The target was a YdhG-like domain-containing protein from Chloroflexota.

Target sequence: MNTDVQRFFDAVPEASKSYFNQMHVLVMELYPEATSAISYGIPIYKAKSGWVGLGFWKDGVSIYTNGPGHLAEFRALHPKVKGGKGSLNFKNSEPLPLADLKLIIVHAIEHPKDV

Starting minibinder sequence: MSLAEEIREFARLAEENKELVPHAVVAAGNFLKEMVDGKSGAYETIEEYLDFIDNAYGPAGGEDPDESEAERAVKRILLKKLKELLKKVKELSQ

Modelled complex:
């Protein structure tokens, strides 16, 4: 793990570390060749021609992309999950939907222009 | 207040509110502070910050679960101010 990325992980609130690590592991399992570095204050994972970002907010974890197109399938399944235009915020108090997060990661990395 | 003073104050406010604002807001504030402290900057990076913020968060900065109206207002105010500062710095580089 990149030293700056490890520093970010160490700064993740303790209540959120398990969920954050689960998302990290999911990205690296899907794309073992992915590189990670801090950009825009978050770890950005790049593979092929695309990327995803991972982060946290005060009560959970977040996933970041460069557009709502990468989130469309996930949002159809989980319309109540809050977030931004190309990002989602998950609560530590609710199950983390890893199987459906795979949809976002694969779409963002393999179809980066479908924003 | 000078632009440099506005940027330094913004960076401090973003850091003080880092639990409420997106990570990119704090990072962009620090980036701008480094530029006004005499470090040479790549002005194309300003465009990259603006693009990331618009695409990942959108104009309202996104929603956190159970966010209060006051918390949302702070986030929106700081996001709007950041965009203004980034545009001012970009204009001065032209």
């Amino acid at each position: 793990m990149n030293t700056d990325v490890q520093r970010f992980f160490d700064a993740v609130p303790e209540a959120s570390k398990s969920y954050f690590n689960q998302m990290h592991v999911l990205v690296m399992e899907l794309y073992p060749e992915a590189t990670s570095a801090i950009s825009y204050g978050i770890p950005i994972y790049k593979a092929k021609s695309g990327w995803v970002g991972l982060g946290f907010w005060k009560d959970g974890v977040s996933i970041y992309t460069n557009g709502p197109g990468h989130l469309a399938e996930f949002r159809a399944l989980h319309p109540k999950v809050k977030g931004g235009k190309g990002s989602l915020n998950f609560k530590n108090s609710e199950p983390l939907p890893l199987a459906d997060l795979k949809l976002i990661i694969v779409h963002a990395i393999e179809h980066p222009k479908d924003v | 207040m000078s632009l440099a003073e506005e940027i330094r104050e913004f960076a401090r406010l973003a850091e003080e509110n880092k639990e409420l604002v997106p990570h990119a807001v704090v990072a962009a504030g620090n980036f701008l502070k480094e530029m006004v402290d005499g470090k040479s900057g790549a002005y194309e990076t300003i465009e990259e910050y603006l693009d990331f913020i618009d695409n990942a968060y959108g104009p309202a900065g996104g929603e956190d679960p159970d966010e209060s109206e006051a918390e949302r207002a702070v986030k929106r105010i700081l996001l709007k101010k950041l965009k203004e500062l980034l545009k001012k710095v970009k204009e001065l580089s032209q």

All structures and effects on binding described here were computed by a prediction model, so they are plausible estimates and not measurements.

## Mutant 1: positions 23 and 55

H23Y, in the binder's second helix, and N55L, in its third, gave a far poorer predicted binder than the starting design, the first incumbent. His23 had rested against the target's Phe8, Gly41, Ile42 and Phe56, hydrogen bonding to the Phe56 backbone. Tyr23 kept only the packing against the phenylalanines, and the binder's neighbouring Ala24 lost its backbone hydrogen bond with target Tyr40. Leu55, like Asn55, still met target Asn66 and Gly86. The longer tyrosine probably could not reproduce histidine's polar fit, although either replacement may have contributed.

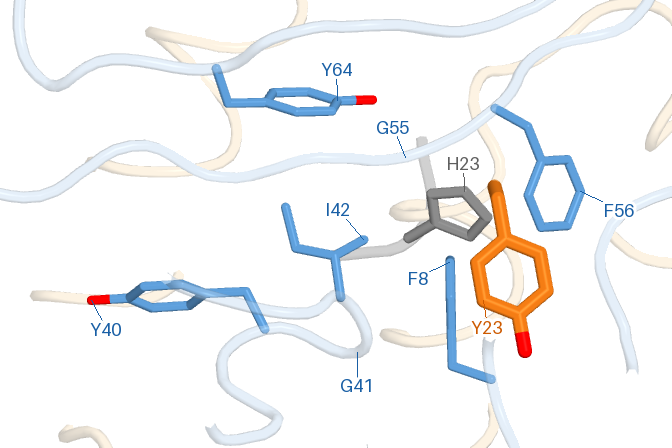
H23Y is shown with the old side chain gray, the new one orange, and target residues including Phe8, Ile42 and Phe56 blue. Here and below, any dashes link polar atoms that lie close in one sampled model; a bond that most other predictions lack is treated as absent in the text.

## Mutant 2: positions 23 and 56

With H23T and A56Y, the design came out far behind in the prediction. The model found no reliable binding arrangement, so only the old contacts offered clues. Threonine was probably too short to stand in for His23. The binder's Ala56, in the third helix, had made backbone hydrogen bonds with target Lys85, Gly86 and Ser87, a close approach that a large ring might obstruct.

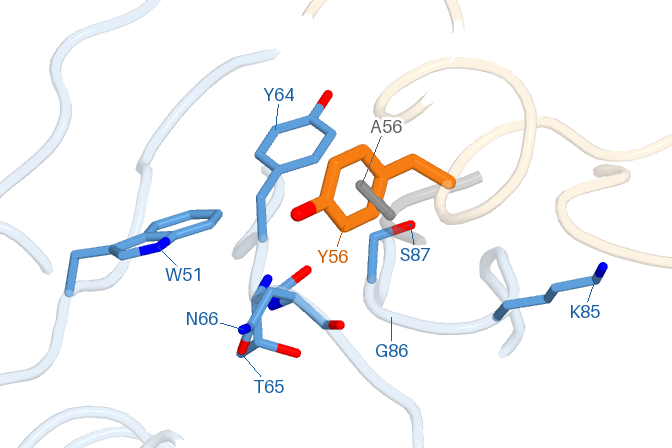
A56Y is shown with target Tyr64, Lys85, Gly86 and Ser87.

## Mutant 3: positions 55 and 63

The pair N55F and E63F was expected to reduce affinity greatly. The mutant could not be placed on the target with confidence. Glu63, in the binder loop after the third helix, had formed a salt bridge with target Lys82 and hydrogen bonded through its backbone to Gly83 and Asn89. Asn55 had lain against target Asn66. Both replacements put greasy rings in polar surroundings, a plausible mismatch.

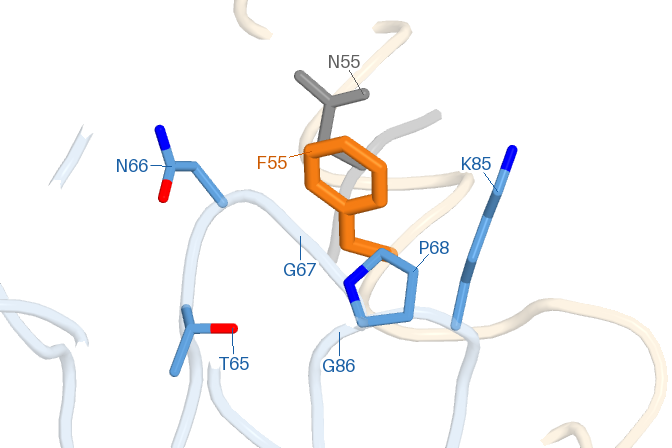
N55F is shown with target Asn66, Lys85 and Gly86.

## Mutant 4: positions 31 and 60

F31A, in the second helix, and A60E, in the loop after the third, made a better predicted binder. Neither position touched the target consistently before or after, so the contacts did not explain the gain. Removing a ring and adding a charge may have altered the binder's own packing or loop shape. Both replacements were carried forward in the new incumbent.

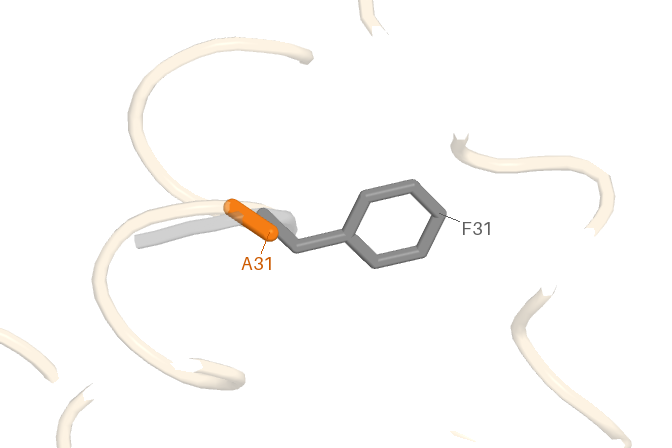
F31A is shown, with no target residue close enough to be drawn.

## Mutant 5: positions 28 and 55

A28T with N55L was far inferior to the incumbent by the score. Binder position 28, in the second helix, made no steady target contact as either residue. Leu55 gained packing against target Gly86 and a backbone hydrogen bond with Lys85. However, the binder's His23 lost target Ile42 and its bond to Phe56, while Ala24 lost its bond with target Tyr40. The branched threonine may have disturbed the helix carrying them.

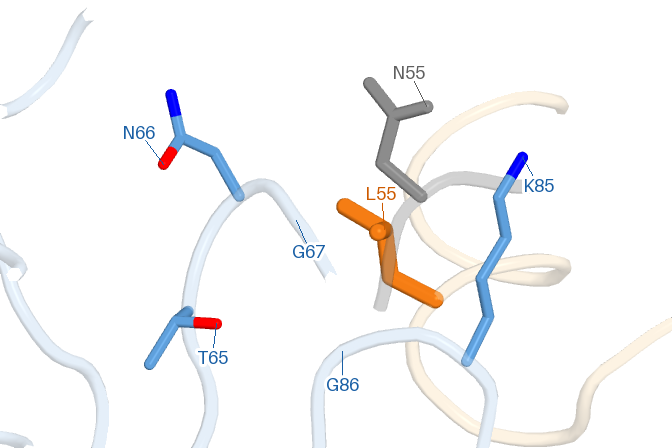
N55L is shown with target Thr65, Asn66, Gly67, Lys85 and Gly86.

## Mutant 6: positions 38 and 55

Combining G38N with N55L put the design behind in the prediction. Binder loop position 38 had no persistent target contact either way, and Leu55 preserved asparagine's packing on target Asn66 and backbone bond with Gly86. The contacts therefore left the loss unexplained.

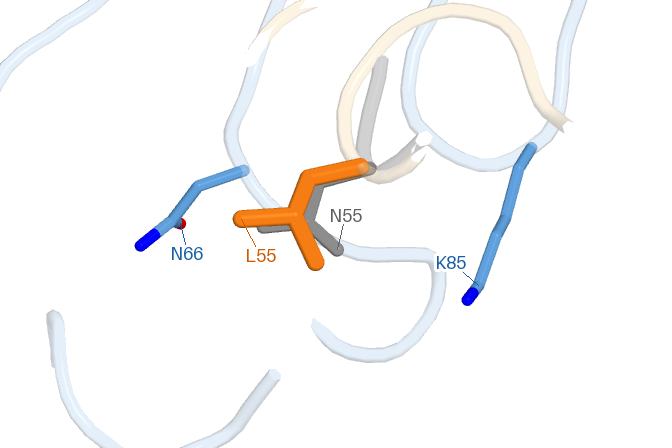
N55L is shown beside target Asn66 and Lys85.

## Mutant 7: positions 63 and 65

The loop replacements E63K and P65S yielded a much poorer predicted binder. Lys63 kept the backbone bond with target Gly83 but lost the salt bridge to Lys82 and the bond to Asn89. The binder's Pro65 had nestled against target Trp57, Lys82, Asn89 and Lys91, whereas Ser65 only grazed Lys82. A positive charge near target lysines and the loss of proline's rigid ring were both likely costs.

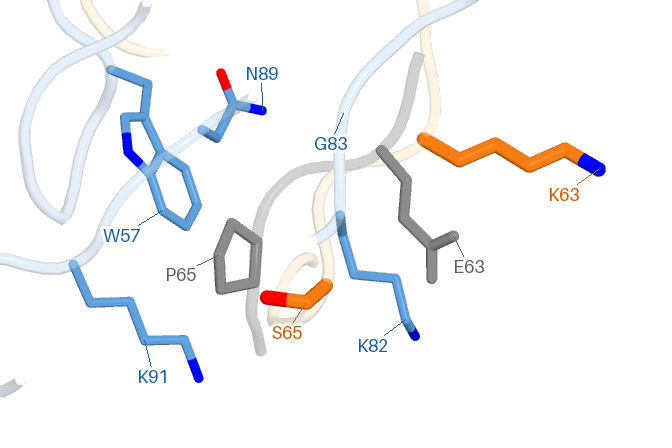
E63K and P65S are shown with target Trp57, Lys82, Gly83, Asn89 and Lys91.

## Mutant 8: positions 23 and 52

H23S together with F52L was expected to reduce affinity sharply. No trustworthy complex emerged. The binder's Phe52, in the third helix, had packed against target Tyr40, Ile42 and Trp51, a hydrophobic patch well suited to an aromatic ring. Since His23 also touched target Ile42, shrinking both side chains probably left this surface poorly covered.

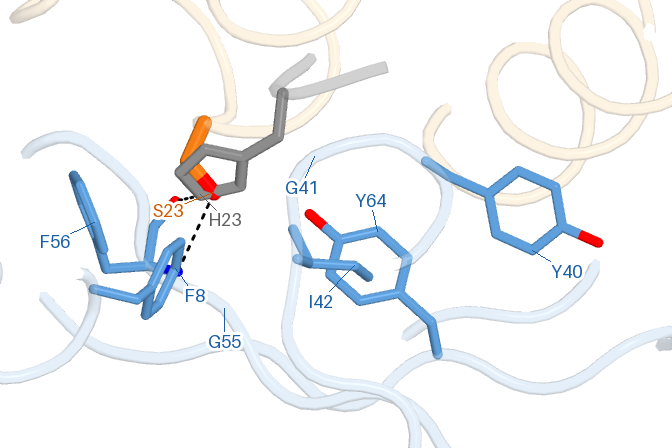
H23S is shown with target Phe8, Gly41, Ile42 and Phe56.

## Mutant 9: positions 56 and 71

The mutant carrying A56P and E71L fell far behind in the prediction. Its placement on the target was uncertain. Glu71, in the binder's fourth helix, had only brushed target Lys58, making position 56 the stronger suspect. Proline lacks an amide hydrogen and restricts the backbone, so it could have upset the hydrogen bonding to target Lys85, Gly86 and Ser87.

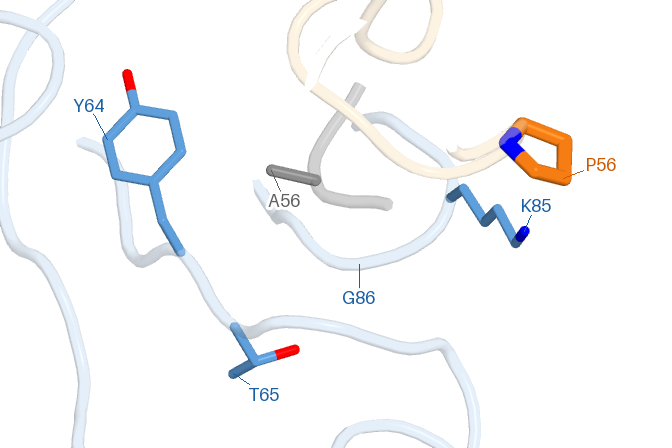
A56P, laid onto the earlier design's pose, is shown with target Tyr64, Thr65, Lys85 and Gly86.

## Mutant 10: positions 48 and 52

E48V and F52Y, both in the third helix, proved far inferior by the score. The model settled on no dependable complex. The binder's Glu48 and Phe52 had both leaned on target Tyr40. Valine's branching can strain a helix, while tyrosine may have pushed a hydroxyl into the hydrophobic patch without a hydrogen bonding partner.

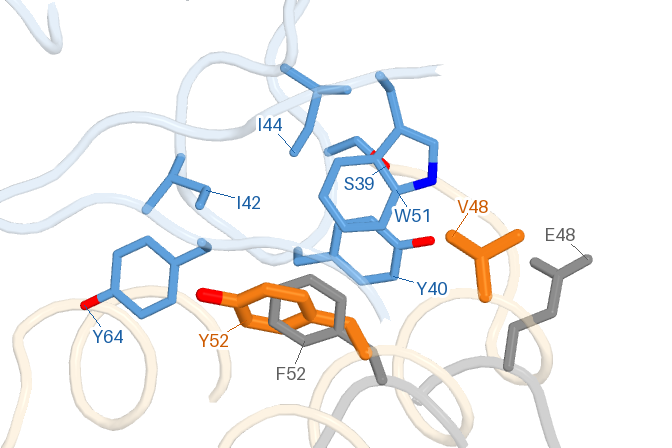
F52Y and E48V are shown with target Tyr40, Ile42, Ile44 and Trp51.

## Mutant 11: positions 24 and 56

Introducing A24F and A56S produced a far poorer predicted binder. The binder shifted on the target. Ala24 had packed on target Tyr40 and bonded to its backbone, but Phe24 lay against Tyr64 instead. Ser56 also met target Tyr64 and kept a bond to Ser87, while losing the backbone-to-backbone pairing. The binder's His23 lost its bond to target Phe56. The added bulk plausibly displaced the second helix.

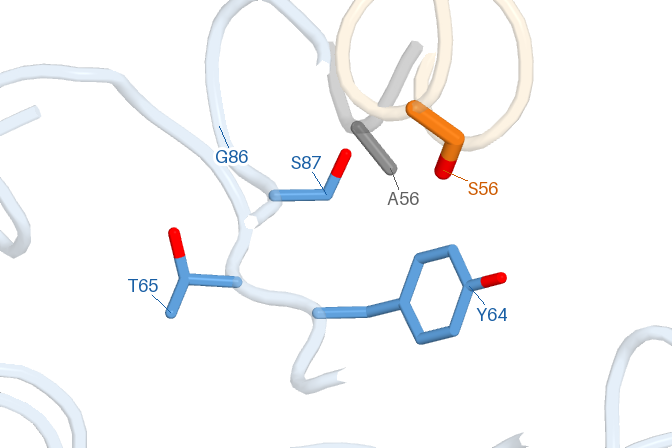
A56S is shown with target Tyr64, Thr65, Gly86 and Ser87.

## Mutant 12: positions 23 and 57

A large reduction in affinity was expected from H23Y with Y57Q. Tyr23 again lacked histidine's contact with target Ile42 and bond to Phe56, and the binder's Ala24 again lost its bond with target Tyr40. Tyr57, in the binder's third helix, had packed against target Tyr64 and paired with the Lys85 backbone; Gln57 merely skimmed Gly84. Glutamine presumably could not replace the ring's broad surface.

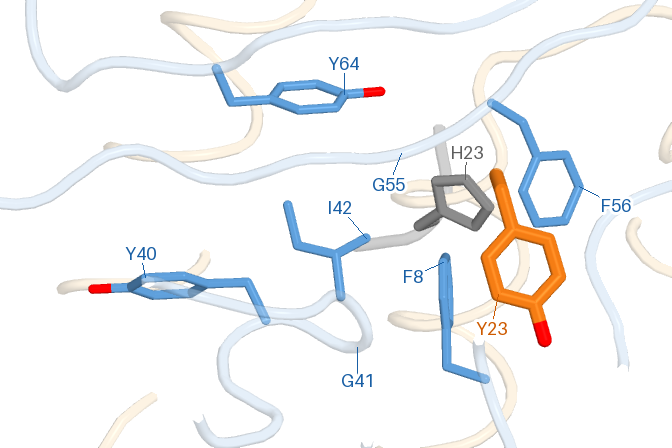
H23Y is shown with target Phe8, Tyr40, Ile42 and Phe56.

## Mutant 13: positions 49 and 52

Y49E plus F52L left the design far behind in the prediction. There was no credible bound structure to inspect. The binder's Tyr49 and Phe52, about a turn apart on the third helix, had both packed against target Tyr40. Exchanging their rings for a charge and a smaller aliphatic group probably weakened this aromatic cluster.

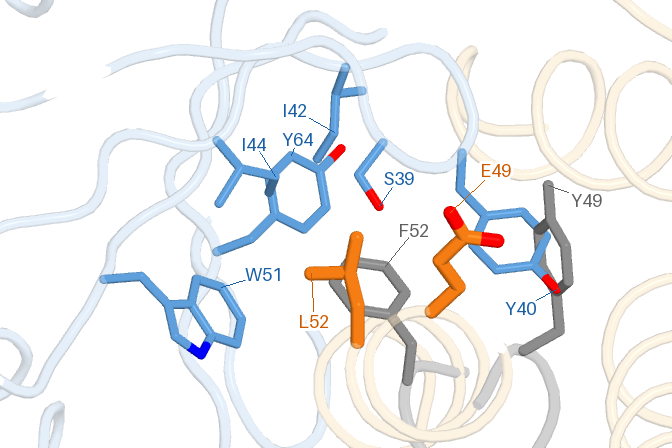
F52L and Y49E are shown with target Tyr40, Ile42, Ile44 and Trp51.

## Mutant 14: positions 27 and 56

A27F and A56L made the mutant greatly inferior by the score. The model could not position it reliably. Ala27, in the binder's second helix, had touched target Tyr40, and Ala56 had sat close to the target's Lys85 to Ser87 stretch. Both alanines probably occupied tight spaces, where extra hydrophobic bulk would crowd the partners apart.

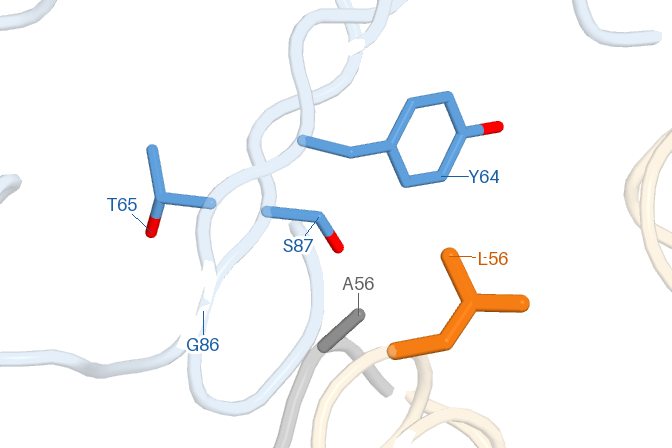
A56L is shown with target Tyr64, Thr65, Gly86 and Ser87.

## Mutant 15: positions 48 and 63

E48G with E63D was expected to enhance affinity. Gly48 scarcely touched target Tyr40, where glutamate had packed. The shorter Asp63 lost the salt bridge but still lay against target Lys82 and kept its backbone bonds to Gly83 and Asn89, so that bridge appeared dispensable. The binder's loop residue Glu44 gained a hydrogen bond to target Ser39, perhaps because trimming position 48 allowed a closer approach. Neither replacement could be credited alone, and both passed into the new incumbent.

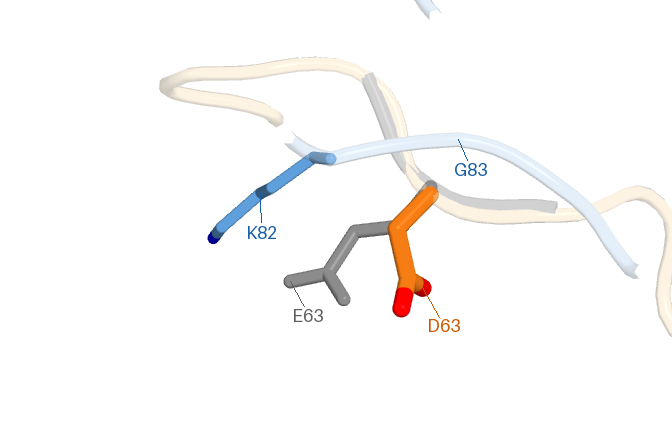
E63D is shown with target Lys82 and Gly83.

## Mutant 16: positions 17 and 55

N17H and N55L resulted in a poorer predicted binder. Position 17, in the binder's first helix, had no steady target contact before or after. Leu55 added backbone bonds to target Lys85 and Ser87, but the binder's Ala56 lost its backbone pairing with Lys85, Gly86 and Ser87. The target loop seemed to have changed partners, and new packing of binder Phe52 on target Ile44 and Tyr64 apparently did not compensate.

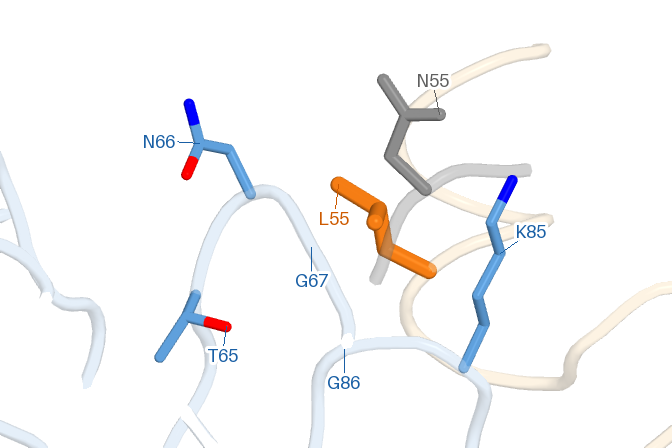
N55L is shown with target Thr65, Asn66, Lys85 and Gly86.

## Mutant 17: positions 28 and 48

A28T, combined with the reversion G48E, came out far behind in the prediction. Thr28 made no lasting target contact, and Glu48, like glycine, hardly reached target Tyr40. The binder's Ala24 lost both its packing and its backbone bond with that tyrosine. The same bond had vanished in the earlier A28T mutant, suggesting an indirect effect of threonine, though the glutamate may have shared the blame.

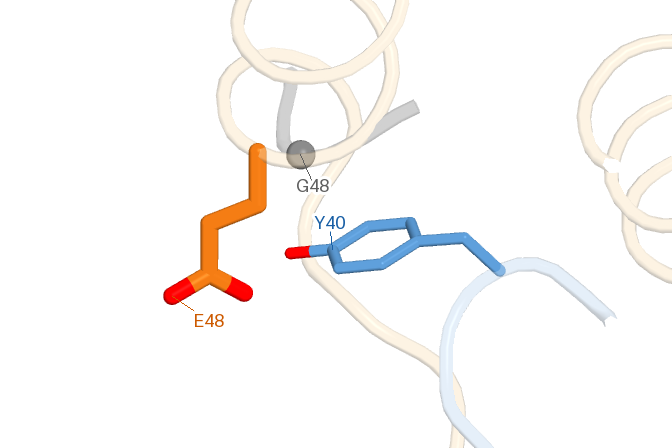
G48E is shown beside target Tyr40.

## Mutant 18: positions 39 and 55

By the score, K39E with N55L was far inferior. The charge reversal at binder loop position 39 involved no steady target contact. Leu55 again picked up backbone bonds to target Lys85 and Ser87 while the binder's Ala56 lost its pairing with that stretch. These changes resembled those in mutant 16 and did not explain the larger drop.

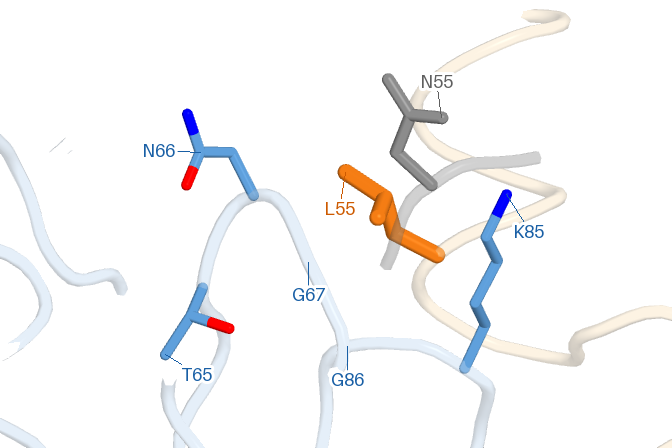
N55L is shown with target Asn66, Gly67, Lys85 and Gly86.

## Mutant 19: positions 52 and 65

F52W and P65H were expected to reduce affinity substantially. Trp52 retained phenylalanine's partners and also reached target Ile44. His65 kept target Lys82 and Lys91, touched Val81 and hydrogen bonded to the Lys82 backbone, but gave up Trp57 and Asn89. Since Ser65 had also lost target Trp57, proline's fit there probably mattered, although a cost from the larger Trp52 could not be excluded.

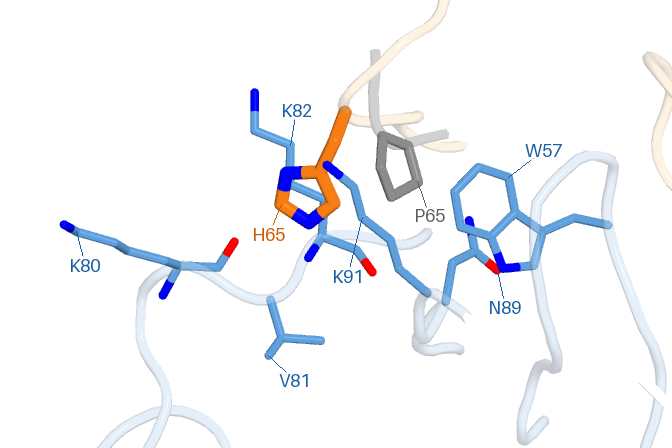
P65H is shown with target Trp57, Val81, Lys82, Asn89 and Lys91.

## The resulting design and what the target favored

Mutant 15 was the best overall, carrying F31A, E48G, A60E and E63D. It was a better predicted binder than the starting design, and its interface was modelled with confidence.

Final sequence: MSLAEEIREFARLAEENKELVPHAVVAAGNALKEMVDGKSGAYETIEGYLDFIDNAYGPEGGDDPDESEAERAVKRILLKKLKELLKKVKELSQ

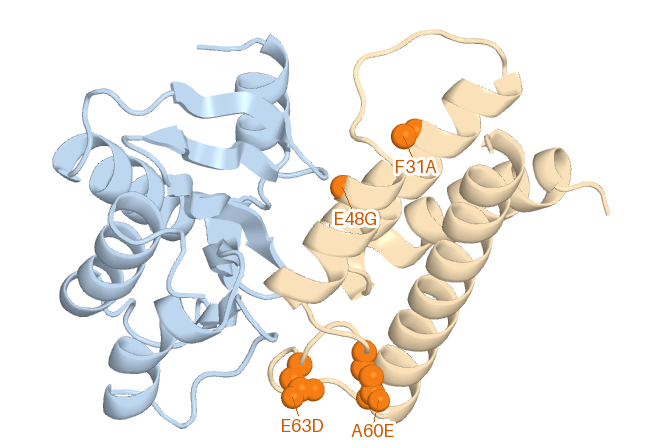
The whole final complex is shown with the target pale blue, the binder pale orange, and side chains that differ from the start as orange spheres.

Because replacements came in pairs, the preferences at individual positions remained inferences. Around the target's Tyr40 and Ile42, the predictions favored histidine at binder position 23, which combined packing with a bond to the target's Phe56 backbone. They favored small alanines at binder positions 24, 27 and 28, with Tyr49 and Phe52 supplying aromatic surface. Glycine at 48 accompanied a useful-looking bond from binder Glu44 to target Ser39.

Along the target's Lys85 to Ser87 stretch, the predictions favored backbone pairing through the binder's polar Asn55, small Ala56 and aromatic Tyr57, the last resting on target Tyr64. In the following binder loop they favored an acidic residue at 63 near target Lys82, and proline at 65 against target Trp57. The binder's Asp64, bonded to target Asn89, and Asp66, salt bridged to target Lys91, also contributed contacts but were never varied.

The changes to avoid, according to the predictions, were replacing the binder's His23 or Phe52, putting hydrophobic side chains at 55, adding bulk or proline at 56, and placing a positive charge at 63. New contacts generally did not make up for losing the close backbone fit.